# Notes on a Two-Helix Minibinder Against Chorismate Mutase

The target was chorismate mutase, an enzyme that turns chorismate into prephenate on the route to aromatic amino acids. The chain used may be only one domain of it.

Target sequence: MPDDIGVISMVTKAVRGAIKVEDNRAMLIQEASIRLMKELITRNSIAEMDVVSIIFSITKDLTRLNPATSLRSIGFHEIPLFCVQEAFIEGQHSRIIRVLLTFNADEEKTPQPVYLNGAEILRPDLTA

The binder was a 63-residue minibinder: two helices joined by a loop.

Starting binder sequence: MRRRRGRLSREERRRREEREFVARMAYELLRLIEEDGDYSEEDKRSAARFALEMLEEQAREEQ

Predicted starting complex, target first:
Amino acid sequence: MPDDIGVISMVTKAVRGAIKVEDNRAMLIQEASIRLMKELITRNSIAEMDVVSIIFSITKDLTRLNPATSLRSIGFHEIPLFCVQEAFIEGQHSRIIRVLLTFNADEEKTPQPVYLNGAEILRPDLTA
Amino acid sequence: MRRRRGRLSREERRRREEREFVARMAYELLRLIEEDGDYSEEDKRSAARFALEMLEEQAREEQ
């Protein structure tokens, strides 16, 4: 048995999320990015100190704002933030922001993915 | 032997940090609405409503 009764093992975990954006407009991309991050943070009880990194991807039809740059100014400036363009595949869904949030958590935590505003179609297995 | 309280204090700090994190996102969204005159009024209203919803959620969780 560990010699640390009452000590919680912290491990690195990851959670995914996605949101569909209504249109390629800067404010809508900003609002969607914040809504996705807020839901991920609250559903997984993530504090800023626990975040290891955040990687966004956006589909090529979202061109008016970079989620990583915009979120850096609101307290994410100490967290590694990347945004990549999602690989283009014919027939892919349009106007999607995806995120991979890596964070430290108790070993027992089960990450809760978040799919919003029509992005649920990307994971129909989560809604069945 | 006295029971350690660090776990409860750590949980309290994490909850406070989570609420502050969400509040900062809300305030930044409000700031962006004020800084840029190129957004449509409809987009500004939608973003403002969302920011206020986030702040209201945090106020309810405090109680």

Every structure and every outcome below was computed; nobody made these proteins or measured their binding.

In the starting model, helix 1 of the binder did much of the work. Its Phe21 and Met25 lay against an oily patch of the target that included Ile41, Ile74 and Phe76, while Arg14 and Arg24 paired with the target's Asp50 and Glu48. Helix 2 added Phe50 and Met54 near the target's Ile34, and Asp43 and Glu57 formed salt bridges with its Arg25 and Lys38. Each candidate below was compared with the reference, meaning the best design up to that point.

**Candidate 1.** The replacements were S46R and F50L, both on helix 2 of the binder. Ser46 had hydrogen-bonded to the target's Glu31, and Phe50 had packed against Glu31, Ile34 and Arg35. Model says S46R with F50L strengthens the interface with the target, and the pair became the new reference. Arg46 now formed salt bridges with the target's Glu22 and Glu31 and lay against Leu28, while Leu50 kept all three of Phe50's contacts. A positive charge facing two acidic residues probably helped, though the two replacements were not separated.

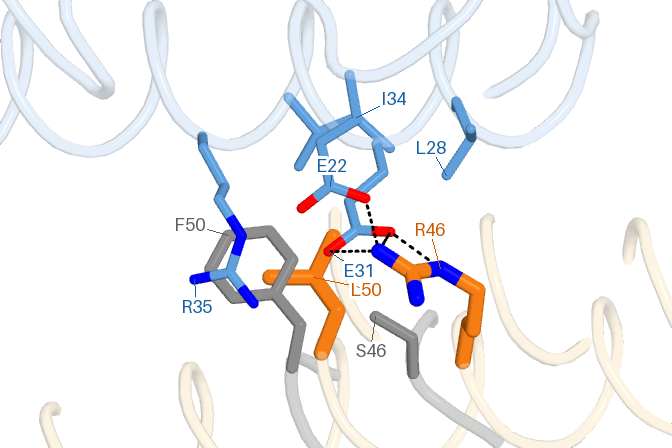
Close-up of S46R and F50L, with the old side chains in gray, the new ones in orange, and the target's Glu22, Leu28, Glu31, Ile34 and Arg35 in blue. Only one of the repeated predictions is pictured each time, with dashes for its possible hydrogen bonds; the discussion ignores those that don't recur across predictions.

**Candidate 2.** The replacement was L32K, near the end of helix 1. Leu32 had only grazed the target's Gln30, Ser73 and Ile74. For binding to the target, L32K is predicted to be beneficial, and it was carried forward. Lys32 settled against Ser73, and nearby Met25 and Leu29 picked up contacts with the target's Met37 and Ile74. A likely reason is that a charged side chain suits this polar, loosely held spot better than an oily one.

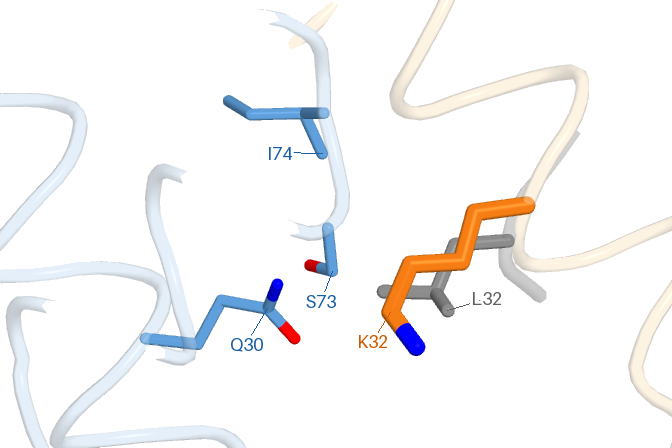
Close-up of L32K beside the target's Gln30, Ser73 and Ile74.

**Candidate 3.** The replacements were M1Q, F21L and Q63N. Residues 1 and 63, at the binder's two ends, had no steady contact with the target. Phe21, in the middle of helix 1, packed against the target's Ile41, Ala47, Glu48 and Phe76. The way I see it, the trio is a predicted loss for binding, and the reference stayed as it was. Leu21 kept Ile41, Glu48 and Phe76 but lost Ala47, and Met25 lost Phe76. The smaller side chain probably filled the oily patch less well, but three replacements came together here.

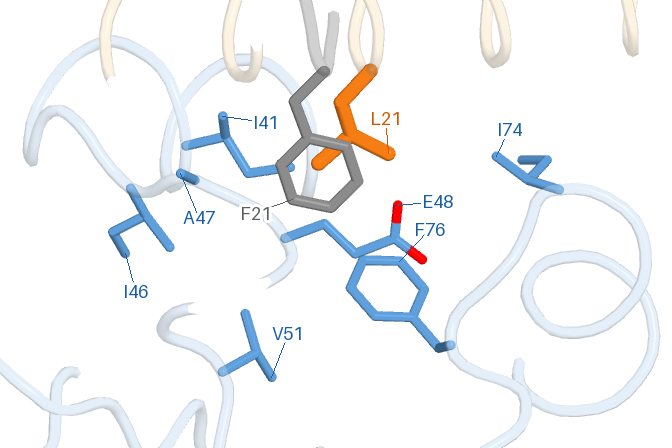
Close-up of F21L beside the target's Ile41, Ile46, Ala47, Glu48, Val51, Ile74 and Phe76.

**Candidate 4.** The replacements were E28H and L29V, neighbors on helix 1. Glu28 had packed on the target's Ile74, and Leu29 on Ile34 and Ile74. Change: E28H with L29V. Predicted effect on the binder's hold on the target: much looser. The reference was kept. His28 gained a hydrogen bond to Ser73 and still touched Ile74, but Val29 merely skimmed Gln30 and Ile34. The shorter Val probably gave up oily contact, although the pair cannot be split from this result.

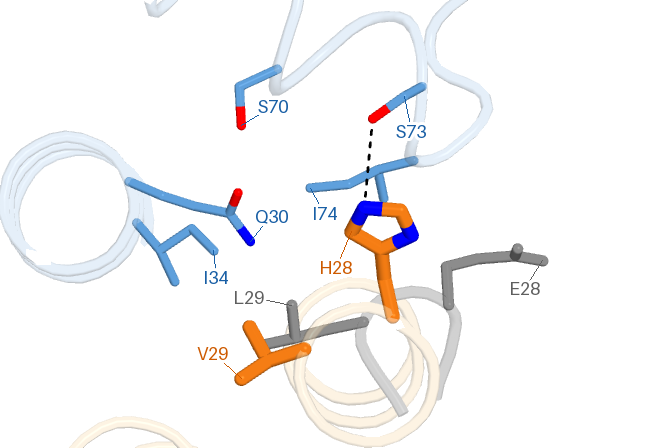
Close-up of E28H and L29V beside the target's Gln30, Ile34, Ser70, Ser73 and Ile74.

**Candidate 5.** F21L came back, this time alone. In the reference, Phe21 still packed against the target's Ile41, Ala47, Glu48 and Phe76. Model says F21L strongly weakens the interface with the target, so Phe21 stayed. Leu21 again lost Ala47, Met25 again lost Phe76, and Val22 let go of Ile41. Arg24 gained a hydrogen bond to the backbone of Ile74, which evidently did not make up for it. Losing the bulk of an aromatic ring is the likely cause, and here no other replacement clouds the reading.

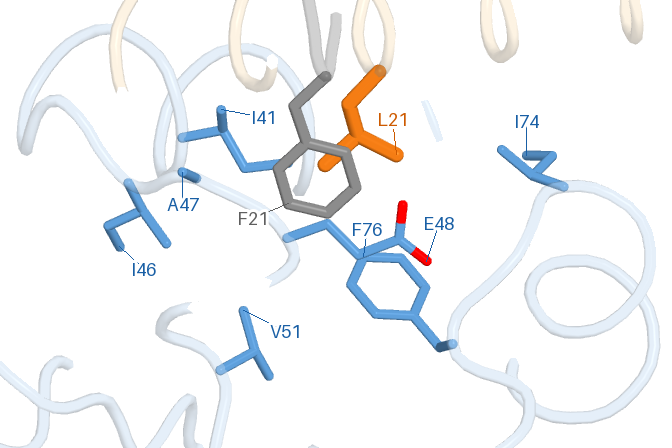
Close-up of F21L as a single replacement, with the target's Ile41, Ile46, Ala47, Glu48, Val51, Ile74 and Phe76.

**Candidate 6.** The replacements were R14A, E28Q and K32A, all on helix 1. Arg14 had formed a salt bridge with the target's Asp106 and packed on Ser45, Glu28 had touched Ile74, and Lys32 had touched Ser73. For binding to the target, this trio is predicted to be highly detrimental, and it was dropped. Ala14 only brushed Ser45 and Ala47, Gln28 held on to Ile74, and Ala32 just reached Gln30. The lost charge pairing with Asp106 probably contributed, but the share of each replacement is unknown.

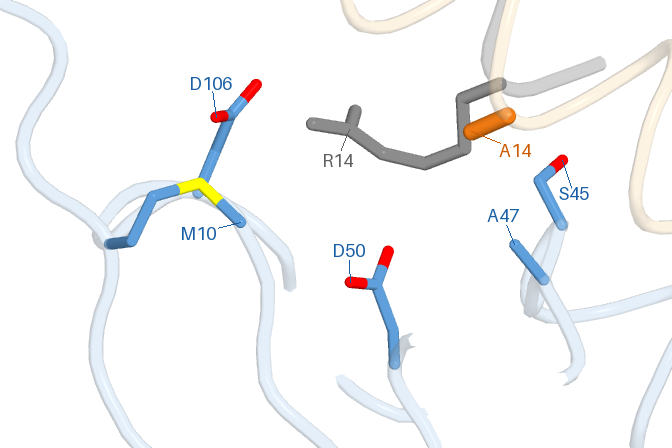
Close-up of R14A beside the target's Met10, Ser45, Ala47, Asp50 and Asp106.

**Candidate 7.** The replacements were E18N and L29I on helix 1. Glu18 had packed among the target's Ile41, Thr42, Ser45 and Ile46, and Leu29 against Ile34 and Ile74. The way I see it, the pair is a predicted non-event for binding, and the reference did not change. Asn18 hydrogen-bonded to the backbone of Ile41 and Ile46 and still packed on Ser45 and Ile46. Ile29 kept both of Leu29's contacts, as might be expected from an oily side chain of the same size.

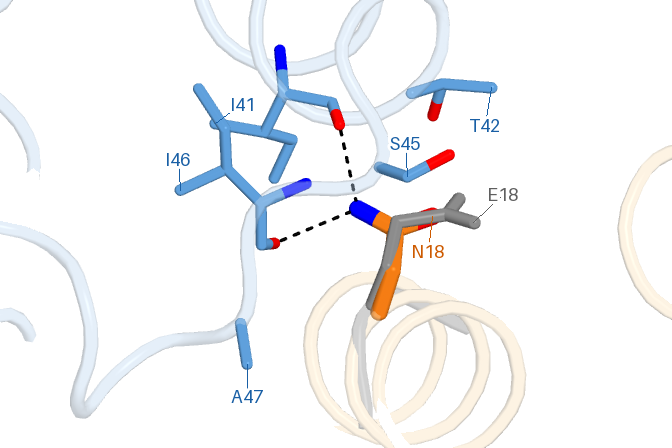
Close-up of E18N beside the target's Ile41, Thr42, Ser45, Ile46 and Ala47.

**Candidate 8.** The replacements were R10Q on helix 1 and R46T on helix 2. Arg10 had barely reached the target's Asp106, whereas Arg46 held salt bridges with Glu22 and Glu31 and packed on Leu28. Change: R10Q with R46T. Predicted effect on the binder's hold on the target: neither tighter nor looser. The reference stayed. Gln10 packed on Ile8, Thr46 touched Met27 and Glu31, and the binder's Glu42 gained a salt bridge with the target's Arg25. These new contacts may have offset the lost salt bridges, so Arg46 looks useful rather than essential.

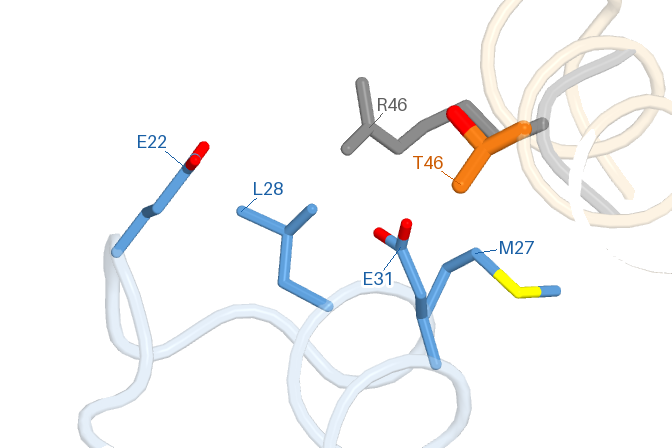
Close-up of R46T beside the target's Glu22, Met27, Leu28 and Glu31.

**Candidate 9.** The replacement was E28H alone. Glu28 had packed on the target's Ile74. Model says E28H weakens the interface with the target, and the reference was kept. His28 stayed on Ile74 and added hydrogen bonds to Gln30 and Ser70, so its own contacts grew. Elsewhere, though, Arg14 lost its salt bridge with Asp106 and Phe21 lost Ala47. Those distant losses may account for the result; the contacts at position 28 do not.

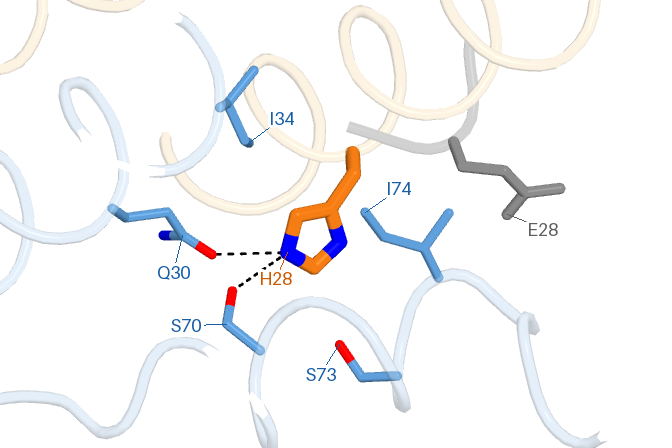
Close-up of E28H as a single replacement, with the target's Gln30, Ile34, Ser70, Ser73 and Ile74.

**Candidate 10.** The replacements were E18Y and K32I on helix 1. Glu18 had packed on the target's Ile41, Thr42, Ser45 and Ile46, and Lys32 on Ser73. For binding to the target, the pair is predicted to be strongly detrimental, and neither was carried forward. Tyr18 touched the same four residues and Ile32 still touched Ser73, while Arg14 lost its salt bridge with Asp106. An oily side chain at the polar position 32 may have cost something, but the contacts do not settle which replacement mattered.

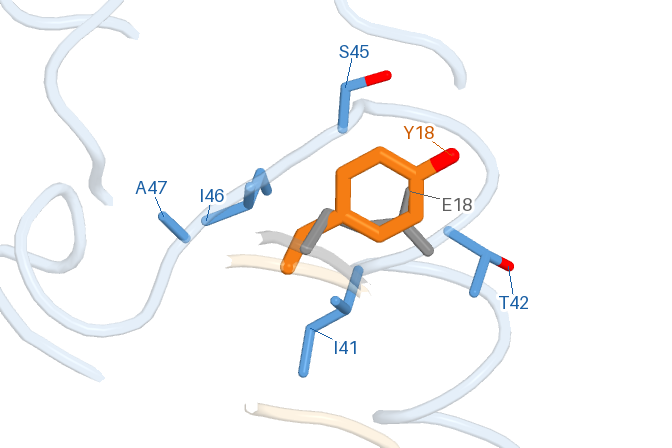
Close-up of E18Y beside the target's Ile41, Thr42, Ser45, Ile46 and Ala47.

**Candidate 11.** The replacements were E17P and L29A on helix 1. Glu17 had packed on the target's Ala47, and Leu29 on Ile34 and Ile74. The way I see it, the pair is a large predicted loss for binding, and the reference held. Pro17 still met Ala47, but Ala29 only brushed Ile34, and Arg14 lost Asp106. Proline generally disrupts a helix when placed in its middle, which is a probable cause, with the trimmed side chain at 29 as another.

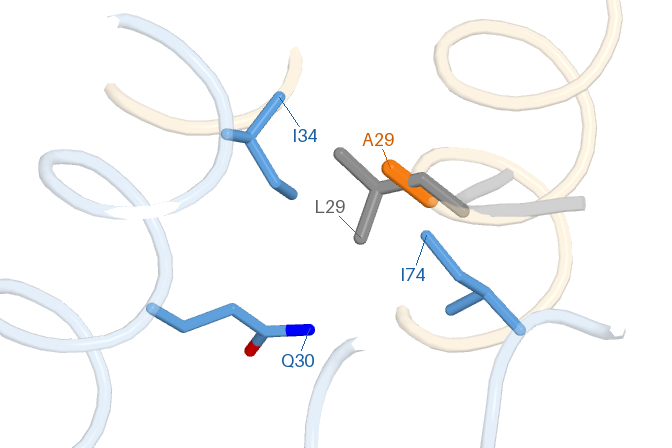
Close-up of L29A beside the target's Gln30, Ile34 and Ile74.

**Candidate 12.** The replacement was V22D, on helix 1. Val22 had packed on the target's Lys38 and Ile41. Change: V22D. Predicted effect on the binder's hold on the target: much looser. Val22 was retained. The model could not place this binder with any confidence, so there are no new contacts worth reading. A likely reason is that a charged side chain is costly beside Ile41, even with Lys38 close by.

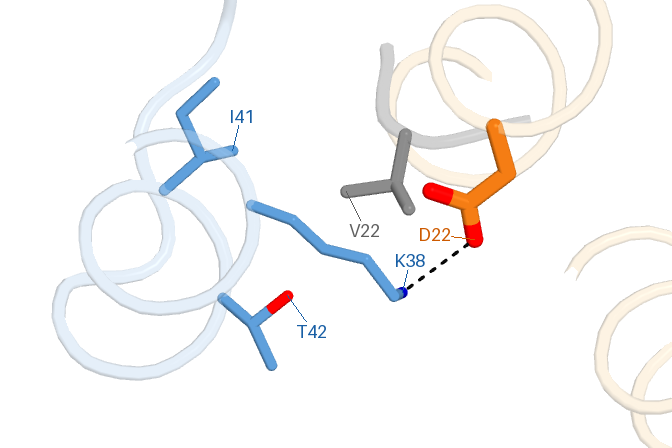
Close-up of V22D beside the target's Lys38, Ile41 and Thr42.

**Candidate 13.** The replacement was L29M alone. Leu29 had packed on the target's Ile34 and Ile74. Model says L29M greatly weakens the interface with the target, and Leu29 stayed. Met29 kept Ile34 but lost Ile74, and Met25 lost Ile74 too, though it gained Lys38 and Ile41. Met is oily but more flexible than Leu, which may have made it a poorer fit; the contacts alone hardly explain so large a drop.

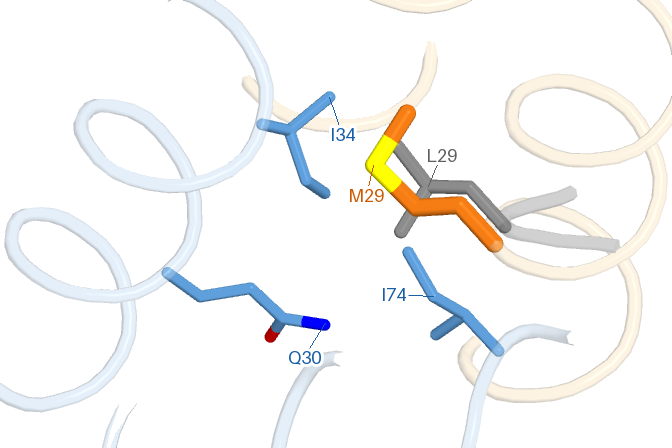
Close-up of L29M beside the target's Gln30, Ile34 and Ile74.

**Candidate 14.** The replacements were E28H on helix 1 and E57D on helix 2. Glu28 had packed on the target's Ile74, and Glu57 had paired with Lys38 while sitting close to the like-charged Glu39. For binding to the target, the pair is predicted to be detrimental, and the reference was unchanged. His28 touched Ile74 and Gly75, and Asp57 kept the salt bridge with Lys38. Val22 lost Ile41 and Met25 lost Met37, but nothing at the two replaced positions explains the result.

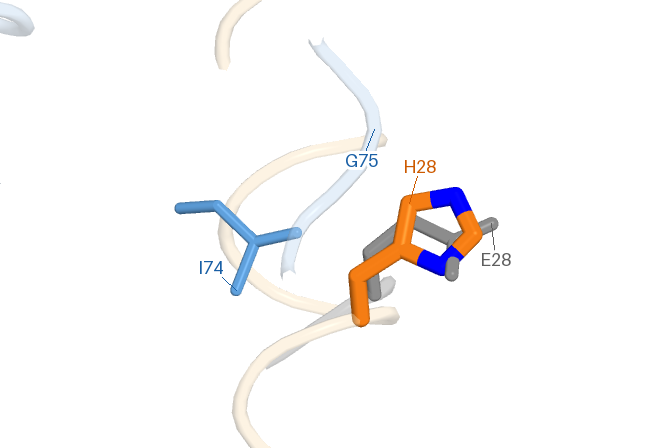
Close-up of E28H beside the target's Ile74 and Gly75.

**Candidate 15.** The replacements were M1Q, E18A and E28H. Met1 had no steady contact, Glu18 packed on the target's Ile41, Thr42, Ser45 and Ile46, and Glu28 packed on Ile74. The way I see it, the trio is a predicted gain for binding, and all three entered the new reference. Ala18 kept Ile41, Ser45 and Ile46, His28 touched Ile74 and Gly75, and Tyr39 gained a hydrogen bond to Gln30. Removing a negative charge from beside two isoleucines may have helped, but E18A was never tried alone.

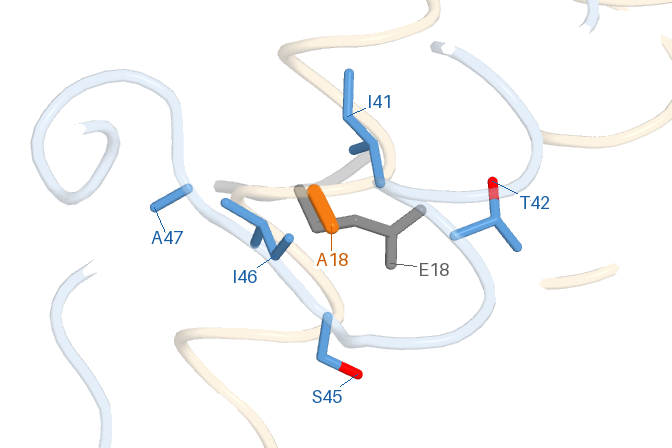
Close-up of E18A beside the target's Ile41, Thr42, Ser45, Ile46 and Ala47.

**Candidate 16.** The replacements were F21L and M25R, both on helix 1. Phe21 had packed on the target's Ile41, Ala47, Glu48, Val51 and Phe76, and Met25 on Ile34, Ile74 and Phe76. Change: F21L with M25R. Predicted effect on the binder's hold on the target: much looser. The reference stood. The whole binder shifted, leaving Leu21 just touching Glu48. Arg25 paired with Glu48 and packed on Phe76, but Arg14 lost its salt bridge with Asp50. Swapping two oily anchors for a smaller and a charged side chain probably emptied the patch.

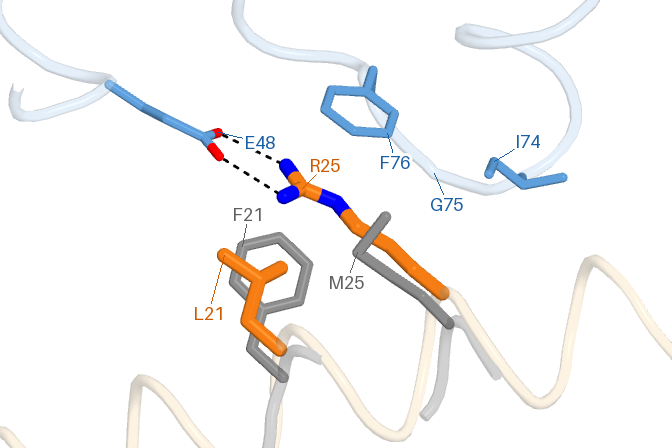
Close-up of F21L and M25R, with the old binder laid onto the new pose and the target's Glu48, Ile74, Gly75 and Phe76 shown.

The best design overall was therefore the reference set by candidate 15, carrying M1Q, E18A, E28H, L32K, S46R and F50L. It was predicted to be far better than the start, with a confidently modelled interface.

Final binder sequence: QRRRRGRLSREERRRREAREFVARMAYHLLRKIEEDGDYSEEDKRRAARLALEMLEEQAREEQ

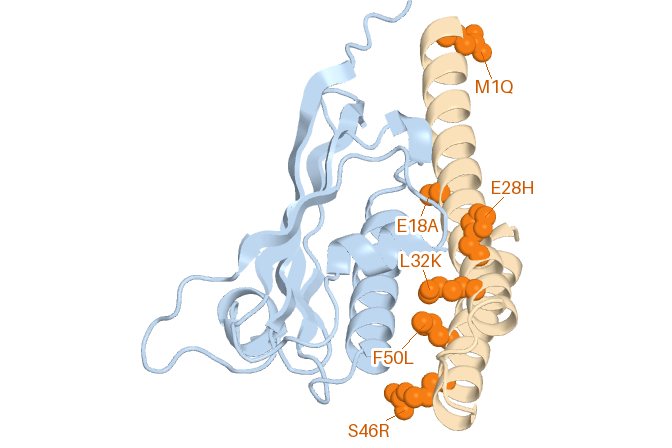
The whole final complex, with the target in pale blue, the binder in pale orange, and the side chains that differ from the start as orange spheres.

**What this target wants from a binder**

The predictions favor an oily core on helix 1. Position 21 wants the full aromatic ring of Phe against Ile41, Ala47 and Phe76, since Leu lost ground alone and in both combinations. Position 29 favors Leu: Met alone was much worse, Val and Ala fell in mixed candidates, and only Ile, alongside E18N, held level. Position 22 should stay oily, as Asp cost the model its confidence. Met25 appears to belong to the same core, though Arg was tried there only with F21L.

Around that core, the predictions favor charges that answer the target's own. Arg14 faces Asp50 and Asp106, Arg24 faces Glu48, and Glu57 faces Lys38. Arg46 suits Glu22 and Glu31, although Thr was tolerated there alongside R10Q. Lys is favored at position 32, near Ser73, where it improved on Leu by itself.

Two positions call for caution. Ala18 arrived in a winning combination, and Asn was tolerated there in another. His28 was predicted to be worse alone yet was part of the best design, so its value seems to depend on its surroundings. The predictions advise against shrinking the oily anchors, putting charge among them, or placing proline within helix 1, though that last point rests on one mixed candidate.